Researcher: The target is a helix-turn-helix transcriptional regulator from Acetobacteraceae.

Target sequence: MPAGTRPFHLLAEAIAQLRDGDARLLREHHAAALVMLADATALLSAGAQQPALRGGLAPWQMRRLTHYIDTHLQDALGIPVLAAIARLSPAHFCRAFKVSFGRTPHSYVLHRRLECAQRLMLTTEASLAQIALDCGLFDQAHLSRVFRRATGTTPNAWRRQHRRPATTETPNGTATLSKNQAAMQAA

Starting minibinder sequence: MASRRERIRRMRRLFRAVDAYFAGDGSVSPEEILSLIFEIAEGETPDPEEQLDIVEIILMTIAEDPDHIEDFFYQNFGIGSELFDDD

Predicted starting complex, target first:
């Protein structure tokens, strides 16, 4: 049987159920928690308890989140920050966000940051390293990896393909376009 | 709290374990992955409530989006910033 994601769903649910009860043991005794989680996972796998991950985000929470994310892309947008915006605990926030947005918070933020990077590639002359920082990605390597996964091409190739040279300022038939090509090919 | 270098080492161990698990050769169990997750949480904060938040969030990330686990860590734990060390 191929490995799947179901055990991790069960473990996350087991933690959520134990935290709803007396969570002191889990907070103080991680080794005991591993044993308890294995037992709870076995019970959930048997279908004895079917956890209801009910309730997404309320409309006001979704609006605050989308507004905050879109206006703070260059800032830290980790789960503790976003959960506070929604007024939920970090774990509860992640569950509700997935229900409402159909994807995890980090995947959603990453998507918005890539859109920001594409816009800056077309509207500015900034280097890819600067664009990564301006859009809240950690570095150019991070931008390149995520960009290729999302678009199928590298940022440099995508920028070259979608950005026009400034030929209206320079008569056709001069060598001025070679400078732009060299800059875009820099690693 | 663990040093930044030790935090990155723990996270890389998790990435390898998750990759091995999904490769399906049976060399890594979900329980071993859970243990690595607790080690990461202990290295991030001394607060038990925050540790449990981290554990639950990492589990959900593996469950919902295993192909982007590294991106999750870059985004939430600052791993990528070490690649631009000023020293």
């Amino acid at each position: 049987m191929p490995a799947g994601t179901r055990p991790f769903h069960l473990l996350a649910e087991a933690i959520a159920q134990l935290r709803d009860g007396d969570a002191r043991l889990l907070r103080e005794h991680h080794a005991a928690a591993l044993v308890m989680l294995a037992d709870a996972t076995a019970l959930l796998s048997a279908g004895a308890q079917q956890p209801a991950l009910r309730g997404g985000l309320a409309p006001w929470q979704m609006r605050r989140l989308t507004h905050y994310i879109d206006t703070h892309l260059q800032d830290a947008l980790g789960i503790p920050v976003l959960a506070a915006i929604a007024r939920l605990s970090p774990a509860h926030f992640c569950r509700a966000f997935k229900v409402s947005f159909g994807r995890t918070p980090h995947s959603y933020v990453l998507h918005r940051r890539l859109e920001c990077a594409q816009r800056l590639m077309l509207t500015t002359e900034a280097s890819l390293a600067q664009i990564a920082l301006d859009c809240g990605l950690f570095d150019q390597a991070h931008l390149s990896r995520v960009f290729r996964r999302a678009t199928g091409t590298t940022p440099n190739a995508w920028r070259r393909q979608h950005r026009r040279p400034a030929t209206t300022e320079t008569p056709n038939g001069t060598a001025t376009l070679s400078k732009n090509q060299a800059a875009m090919q820099a690693a | 709290m663990a040093s930044r270098r030790e935090r990155i080492r723990r996270m890389r161990r998790l990435f390898r374990a998750v990759d091995a698990y999904f490769a399906g050769d049976g060399s890594v169990s979900p329980e071993e992955i859970l243990s690595l997750i607790f080690e990461i949480a202990e290295g991030e904060t001394p607060d038990p409530e925050e540790q449990l938040d981290i554990v639950e969030i990492i589990l959900m990330t593996i469950a919902e989006d295993p192909d982007h686990i590294e991106d999750f860590f870059y985004q939430n734990f600052g791993i990528g910033s070490e690649l631009f060390d000023d020293d």

Modeller: Every structure and outcome here is computed, and none is measured.

Researcher: What does the first trial, Tyr21Leu/Glu56Tyr/Ser81Leu, do to the binder?

Modeller: Predicted binding is much weaker than at the start, with no reliable placement on the target. Originally, binder Glu56 forms salt bridges with target Arg19 and Arg95, while binder Tyr21 rests against target Phe8. Losing that charge and that ring could both matter. The starting design remains the baseline.

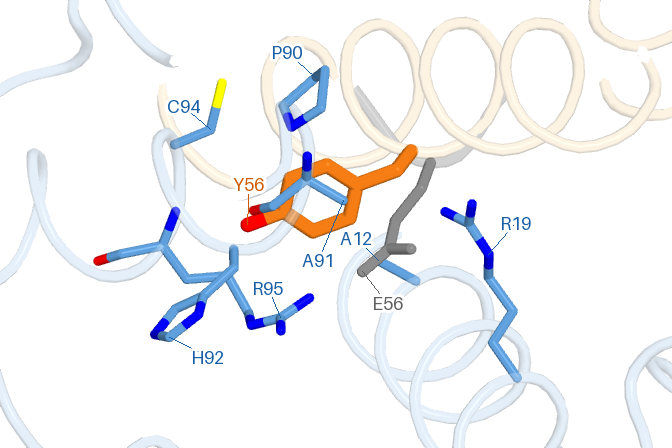
Glu56Tyr overlaid on the earlier pose, with the old side chain gray, the new one orange and target residues, including Arg19 and Arg95, blue. Throughout, dashed lines are the polar contacts of just the one model drawn; a bond that most other predictions lack is treated as absent in the text.

Researcher: And Tyr21Glu/Leu52Phe/Glu70Ser?

Modeller: It ranks far worse and gives no credible complex. Binder Leu52 normally nestles against target Arg19, Leu26 and Arg27, where phenylalanine may be too bulky. Replacing binder Tyr21 with an acid also seems ill suited to target Phe8.

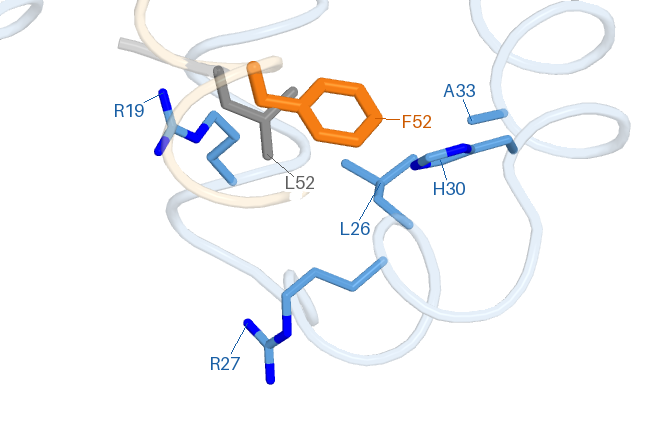
Leu52Phe beside target Arg19, Leu26 and Arg27.

Researcher: How does Phe38Leu/Tyr74Arg/Phe84Lys fare?

Modeller: It scores far below the baseline, and its docking is uncertain. Two interface rings disappear: binder Phe38, which covers target His30, Leu34 and Leu37, and binder Tyr74, which meets target Phe138 and His142. Either loss could be responsible.

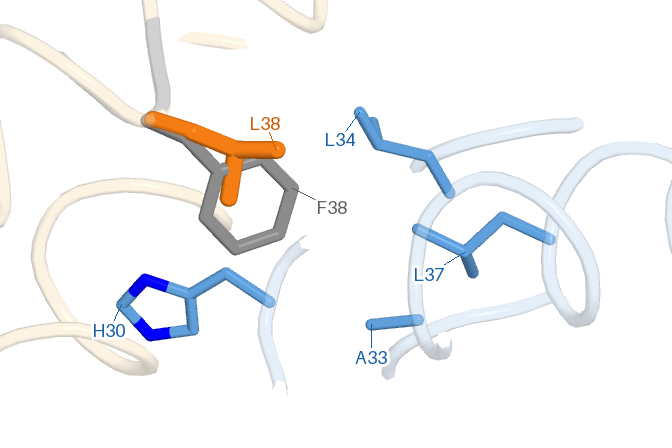
Phe38Leu overlaid on the earlier pose, near target His30, Leu34 and Leu37.

Researcher: What about Arg7Lys/Gly24Thr/Glu64Asp?

Modeller: Predicted binding is greatly improved, making this the new baseline. At the end of the binder's third helix, the shorter Asp64 keeps the salt bridge to target Lys98 but gives up packing against target His9 and Thr104. Neighbouring binder Asp65 gains a hydrogen bond to that threonine, and binder Glu70 pairs with target Arg145. The shorter acid may let this region settle better, though the other two mutations could contribute without lasting target contacts.

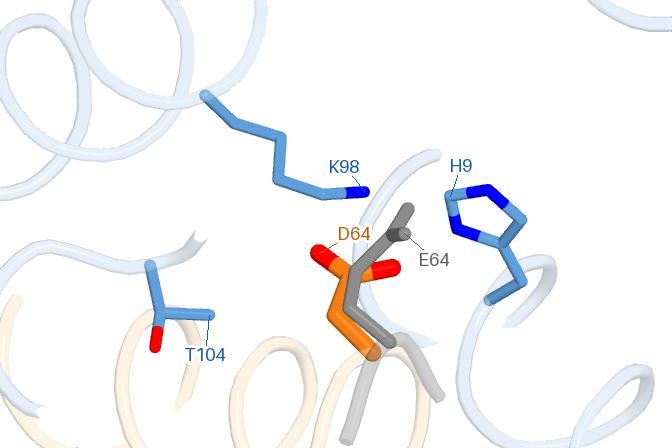
Glu64Asp with target His9, Lys98 and Thr104.

Researcher: What happens with Glu56Phe alone?

Modeller: It is a far poorer predicted binder, without a dependable pose. Besides pairing with the two arginines, binder Glu56 lies against target Ile15, Ala16 and Ala91. A hydrophobic ring might seem suited to those neighbours, but it adds bulk and cannot replace the salt bridges.

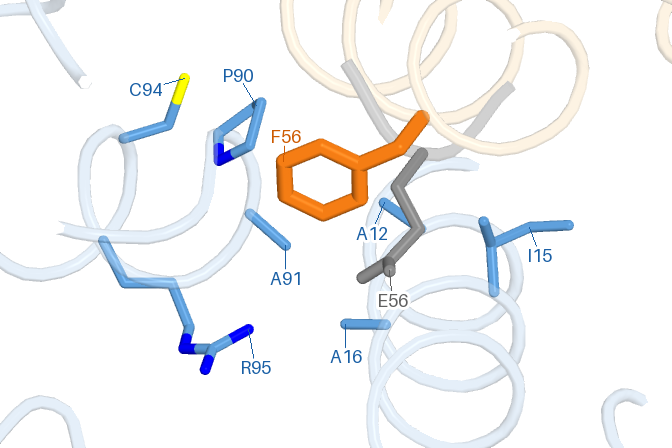
Glu56Phe among target Ile15, Ala16, Ala91 and Arg95.

Researcher: And Gly26Asn/Glu42Asp/Asp71Asn?

Modeller: Predicted binding is sharply reduced, and no convincing complex emerges. In the baseline, binder Glu42 hydrogen-bonds to target His30, and binder Asp71 pairs with target Arg149. Shortening one acid and neutralizing the other may disrupt both links.

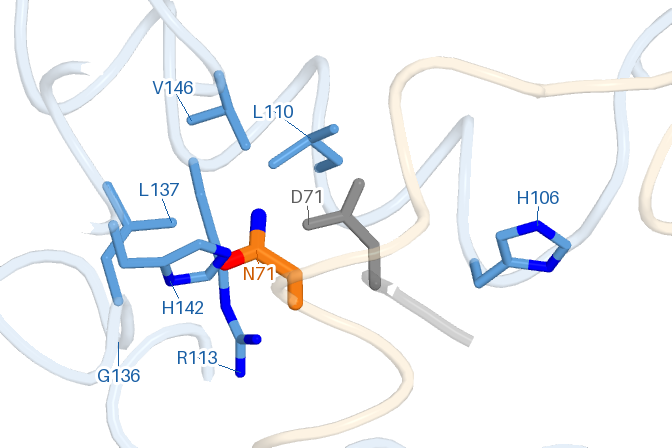
Asp71Asn overlaid on the earlier pose, near target Leu110 and His142.

Researcher: Where does Phe38Leu/Ile57Phe/Met60Leu rank?

Modeller: Far below the baseline, with its position unresolved. Binder Ile57 fits against target Ile79, Pro90 and Cys94, where a ring may crowd, and binder Phe38 again shrinks. Binder Met60 lies along target Ala91, Cys94 and Arg95, but this trial cannot separate its replacement from the others.

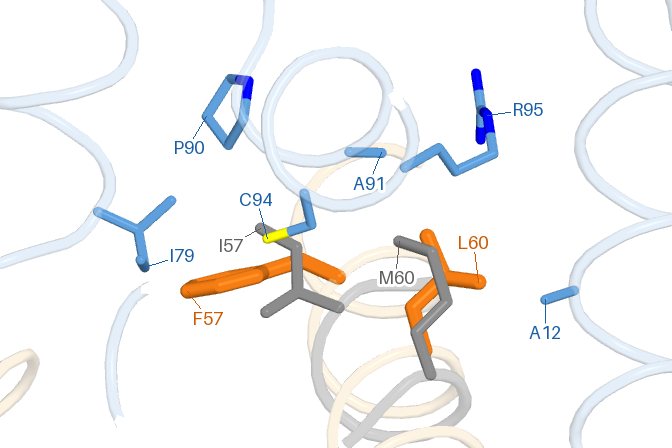
Ile57Phe/Met60Leu with target Ile79, Pro90, Cys94 and Arg95.

Researcher: What does Glu49Gln do?

Modeller: Predicted binding is weaker. Early in the binder's third helix, Glu49 forms salt bridges with target Arg19 and Arg27, whereas glutamine only grazes target Arg19 and Ala23. Since the side chains are similar in size, charge is the likely difference.

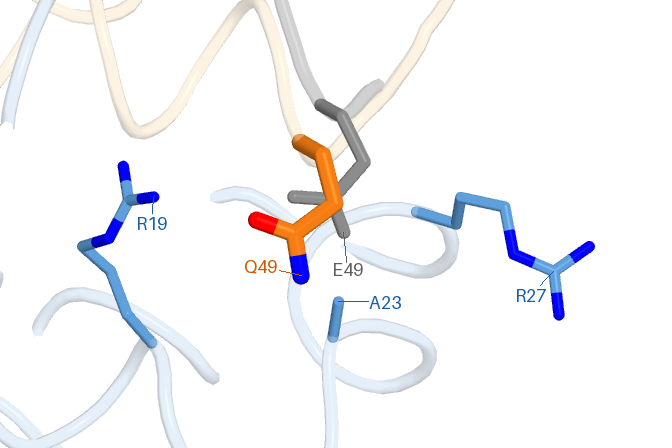
Glu49Gln near target Arg19, Ala23 and Arg27.

Researcher: And Glu56Arg?

Modeller: It ranks much worse, with no trustworthy placement. A long, positive side chain replaces the acid between target Arg19 and Arg95, presumably turning attraction into repulsion.

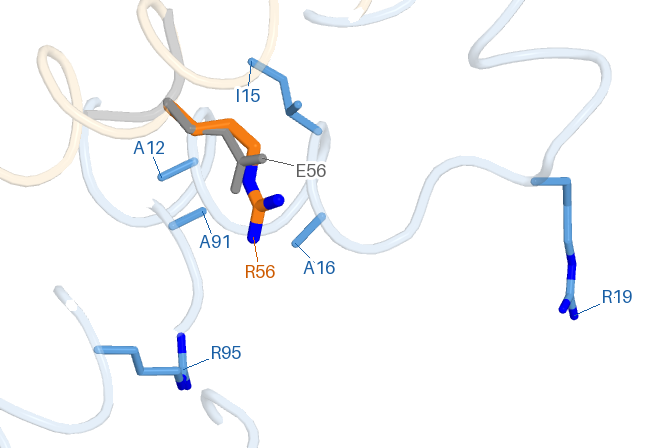
Glu56Arg with target Arg19 and Arg95.

Researcher: How about Tyr21Phe/Asp53Ser/Glu70Arg?

Modeller: Predicted binding is greatly reduced, leaving the binding mode unclear. Phenylalanine lacks the hydroxyl with which binder Tyr21 probably bonds to the target Gly4 backbone. Binder Asp53 and Glu70 also lose the charges that pair with target Arg19 and Arg145, respectively. All three changes may contribute.

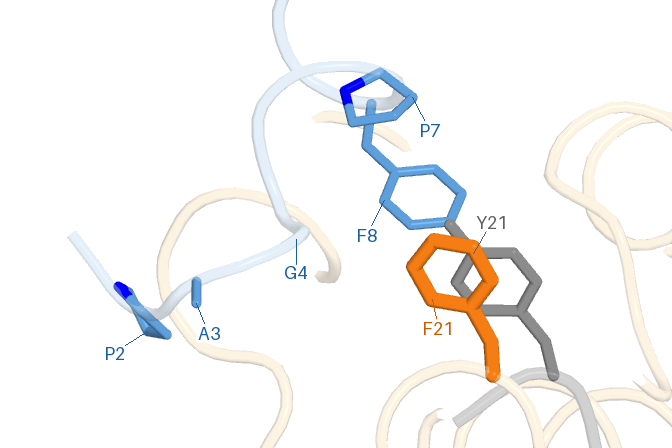
Tyr21Phe beside target Gly4 and Phe8.

Researcher: What comes of Ser35Ala/Ala63Phe/Gln75Met?

Modeller: A much poorer predicted binder that cannot be placed reliably. Binder Ala63 sits against target Phe8 and His9, perhaps with no room for a ring. Binder Gln75 hydrogen-bonds to the target His106 backbone, which methionine's side chain cannot reproduce.

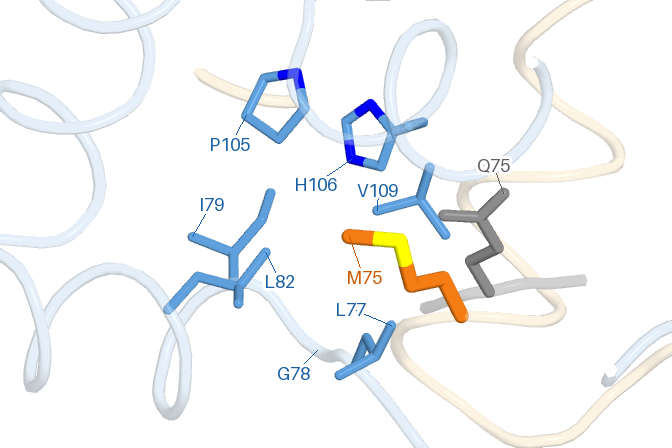
Gln75Met near target His106 and Val109.

Researcher: And Phe38Val by itself?

Modeller: It scores far below the baseline. Where the ring on the binder's second helix spans target His30, Leu34 and Leu37, valine merely brushes the histidine. Binder Leu34 and Glu42 lose some packing too, suggesting that the ring seats this whole stretch. That fits both earlier trials containing Phe38Leu.

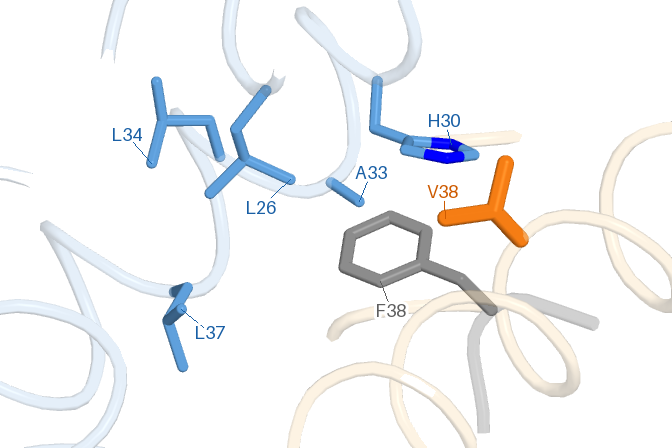
Phe38Val facing target His30, Leu34 and Leu37.

Researcher: How does Val28Ile/Gly43Ser/Ser81Pro compare?

Modeller: It ranks better and becomes the baseline. In a binder loop, Pro81 rests against target Phe138, which serine hardly reaches, and binder Phe84 gains contact with target Arg145. Proline may stiffen the loop while offering a nonpolar surface. Binder Ile28 and Ser43 make no persistent target contact, but indirect effects remain possible.

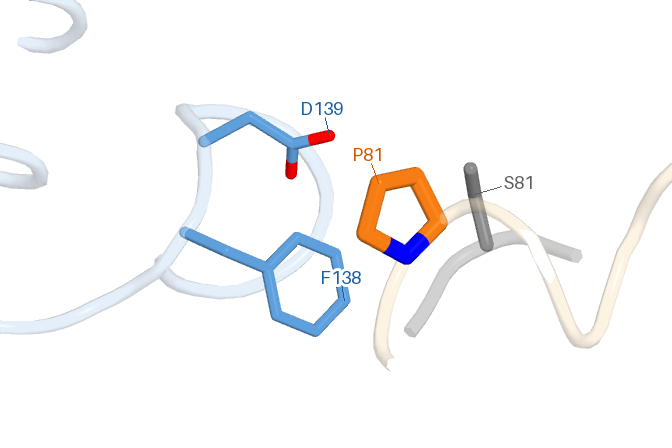
Ser81Pro beside target Phe138 and Asp139.

Researcher: What about Met60Leu alone?

Modeller: Predicted binding is stronger, so the mutation is kept. In the preceding baseline, binder Met60 contacts only target Arg95; leucine also engages target Ala12 and Ala91. Its compact, branched shape seems to fit these small nonpolar neighbours better. This suggests that its companions caused the earlier setback with Phe38Leu/Ile57Phe/Met60Leu.

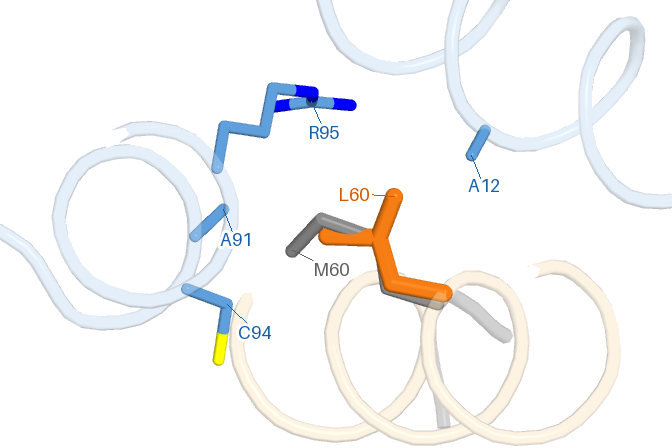
Met60Leu among target Ala12, Ala91 and Arg95.

Researcher: And Glu56Trp?

Modeller: Predicted binding is far weaker, with no settled pose. Like tyrosine, phenylalanine and arginine, tryptophan is larger than glutamate and cannot form salt bridges with target Arg19 and Arg95. Lost charge, crowding or both could explain the pattern.

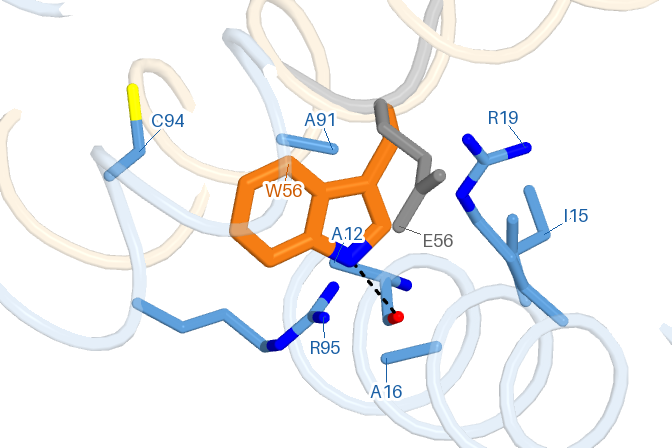
Glu56Trp with target Ile15, Arg19 and Arg95.

Researcher: What does Leu60Ile/Asp71Gly/Gln75Glu give?

Modeller: It ranks far worse. Binder Ile60 trades target Ala12 for Cys94. Glycine removes the salt bridge to target Arg149 and may loosen the binder's fourth helix. Binder Glu75 leaves target His106 and Val109 for Leu77 and a salt bridge with Arg113. The new contacts apparently do not repay the combined losses.

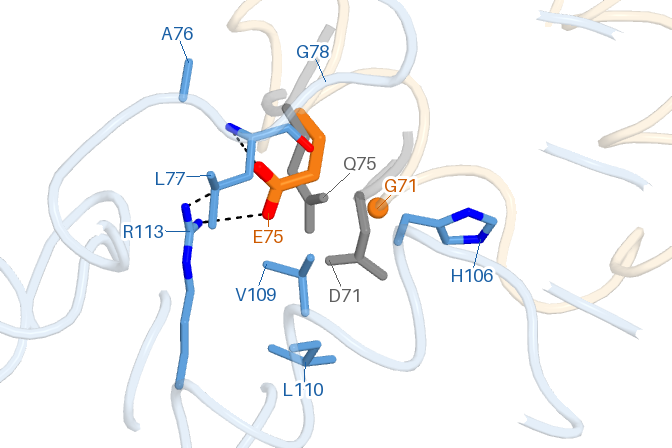
Asp71Gly/Gln75Glu near target Leu77, His106 and Arg113.

Researcher: How about Glu49Ser/His68Leu/Pro81Ser?

Modeller: Predicted binding is much reduced. Binder Ser49 loses hold of target Arg19 and Arg27, echoing Glu49Gln. Binder Leu68 lies against target His106, Ser107 and Arg149, but the backbone hydrogen bond to that histidine is gone. Binder Ser81 still meets target Phe138, so the lost polar links seem the likelier cause.

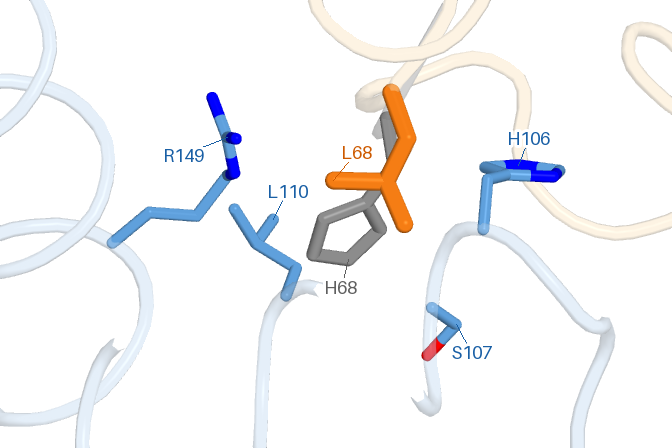
His68Leu with target His106, Ser107 and Arg149.

Researcher: And Glu42Phe/Pro48Trp/Asp65Met?

Modeller: It scores far below the baseline, without a reliable complex. Nonpolar side chains replace binder Glu42, which hydrogen-bonds to target His30, and binder Asp65, which bonds to target Thr104 and His106. Tryptophan may also be too large where binder Pro48 meets target Arg27.

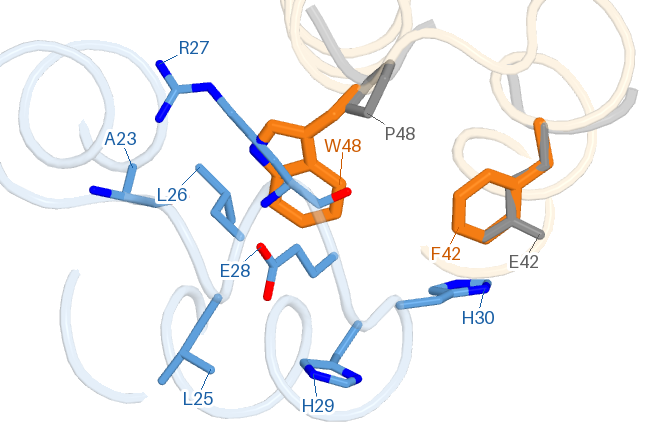
Glu42Phe/Pro48Trp overlaid on the earlier pose, near target Arg27 and His30.

Researcher: Which design is best overall?

Modeller: The one carrying Arg7Lys/Gly24Thr/Val28Ile/Gly43Ser/Met60Leu/Glu64Asp/Ser81Pro. It ranks far better than the start, and its interface is predicted with confidence.

Final sequence: MASRREKIRRMRRLFRAVDAYFATDGSISPEEILSLIFEIAESETPDPEEQLDIVEIILLTIADDPDHIEDFFYQNFGIGPELFDDD

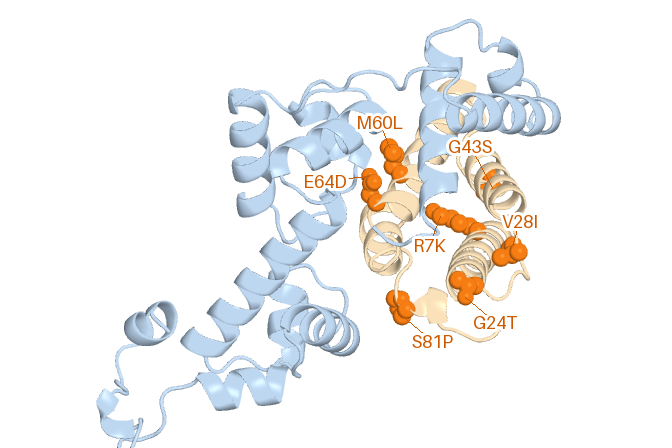
The final complex, with the target pale blue, the binder pale orange and side chains that differ from the start as orange spheres.

Researcher: What does this target want from a binder?

Modeller: The predictions favor acids facing its arginines, with closely fitted nonpolar side chains nearby. Single mutations give the clearest support: binder Glu49 and Glu56 for target Arg19, Arg27 and Arg95; binder Phe38 for target His30, Leu34 and Leu37; and binder Leu60 for target Ala12 and Ala91.

Combined mutations more tentatively favor, on the binder, tyrosines at 21 and 74, aliphatic residues at 52 and 57, a small Ala63, Asp64 and Pro81. They also support keeping the polar links of binder Glu42, Asp53, Asp65, Asp71 and Gln75.

For stronger predicted binding, avoid neutralizing binder Glu49, shrinking Phe38, or replacing Glu56 with an aromatic or positive side chain.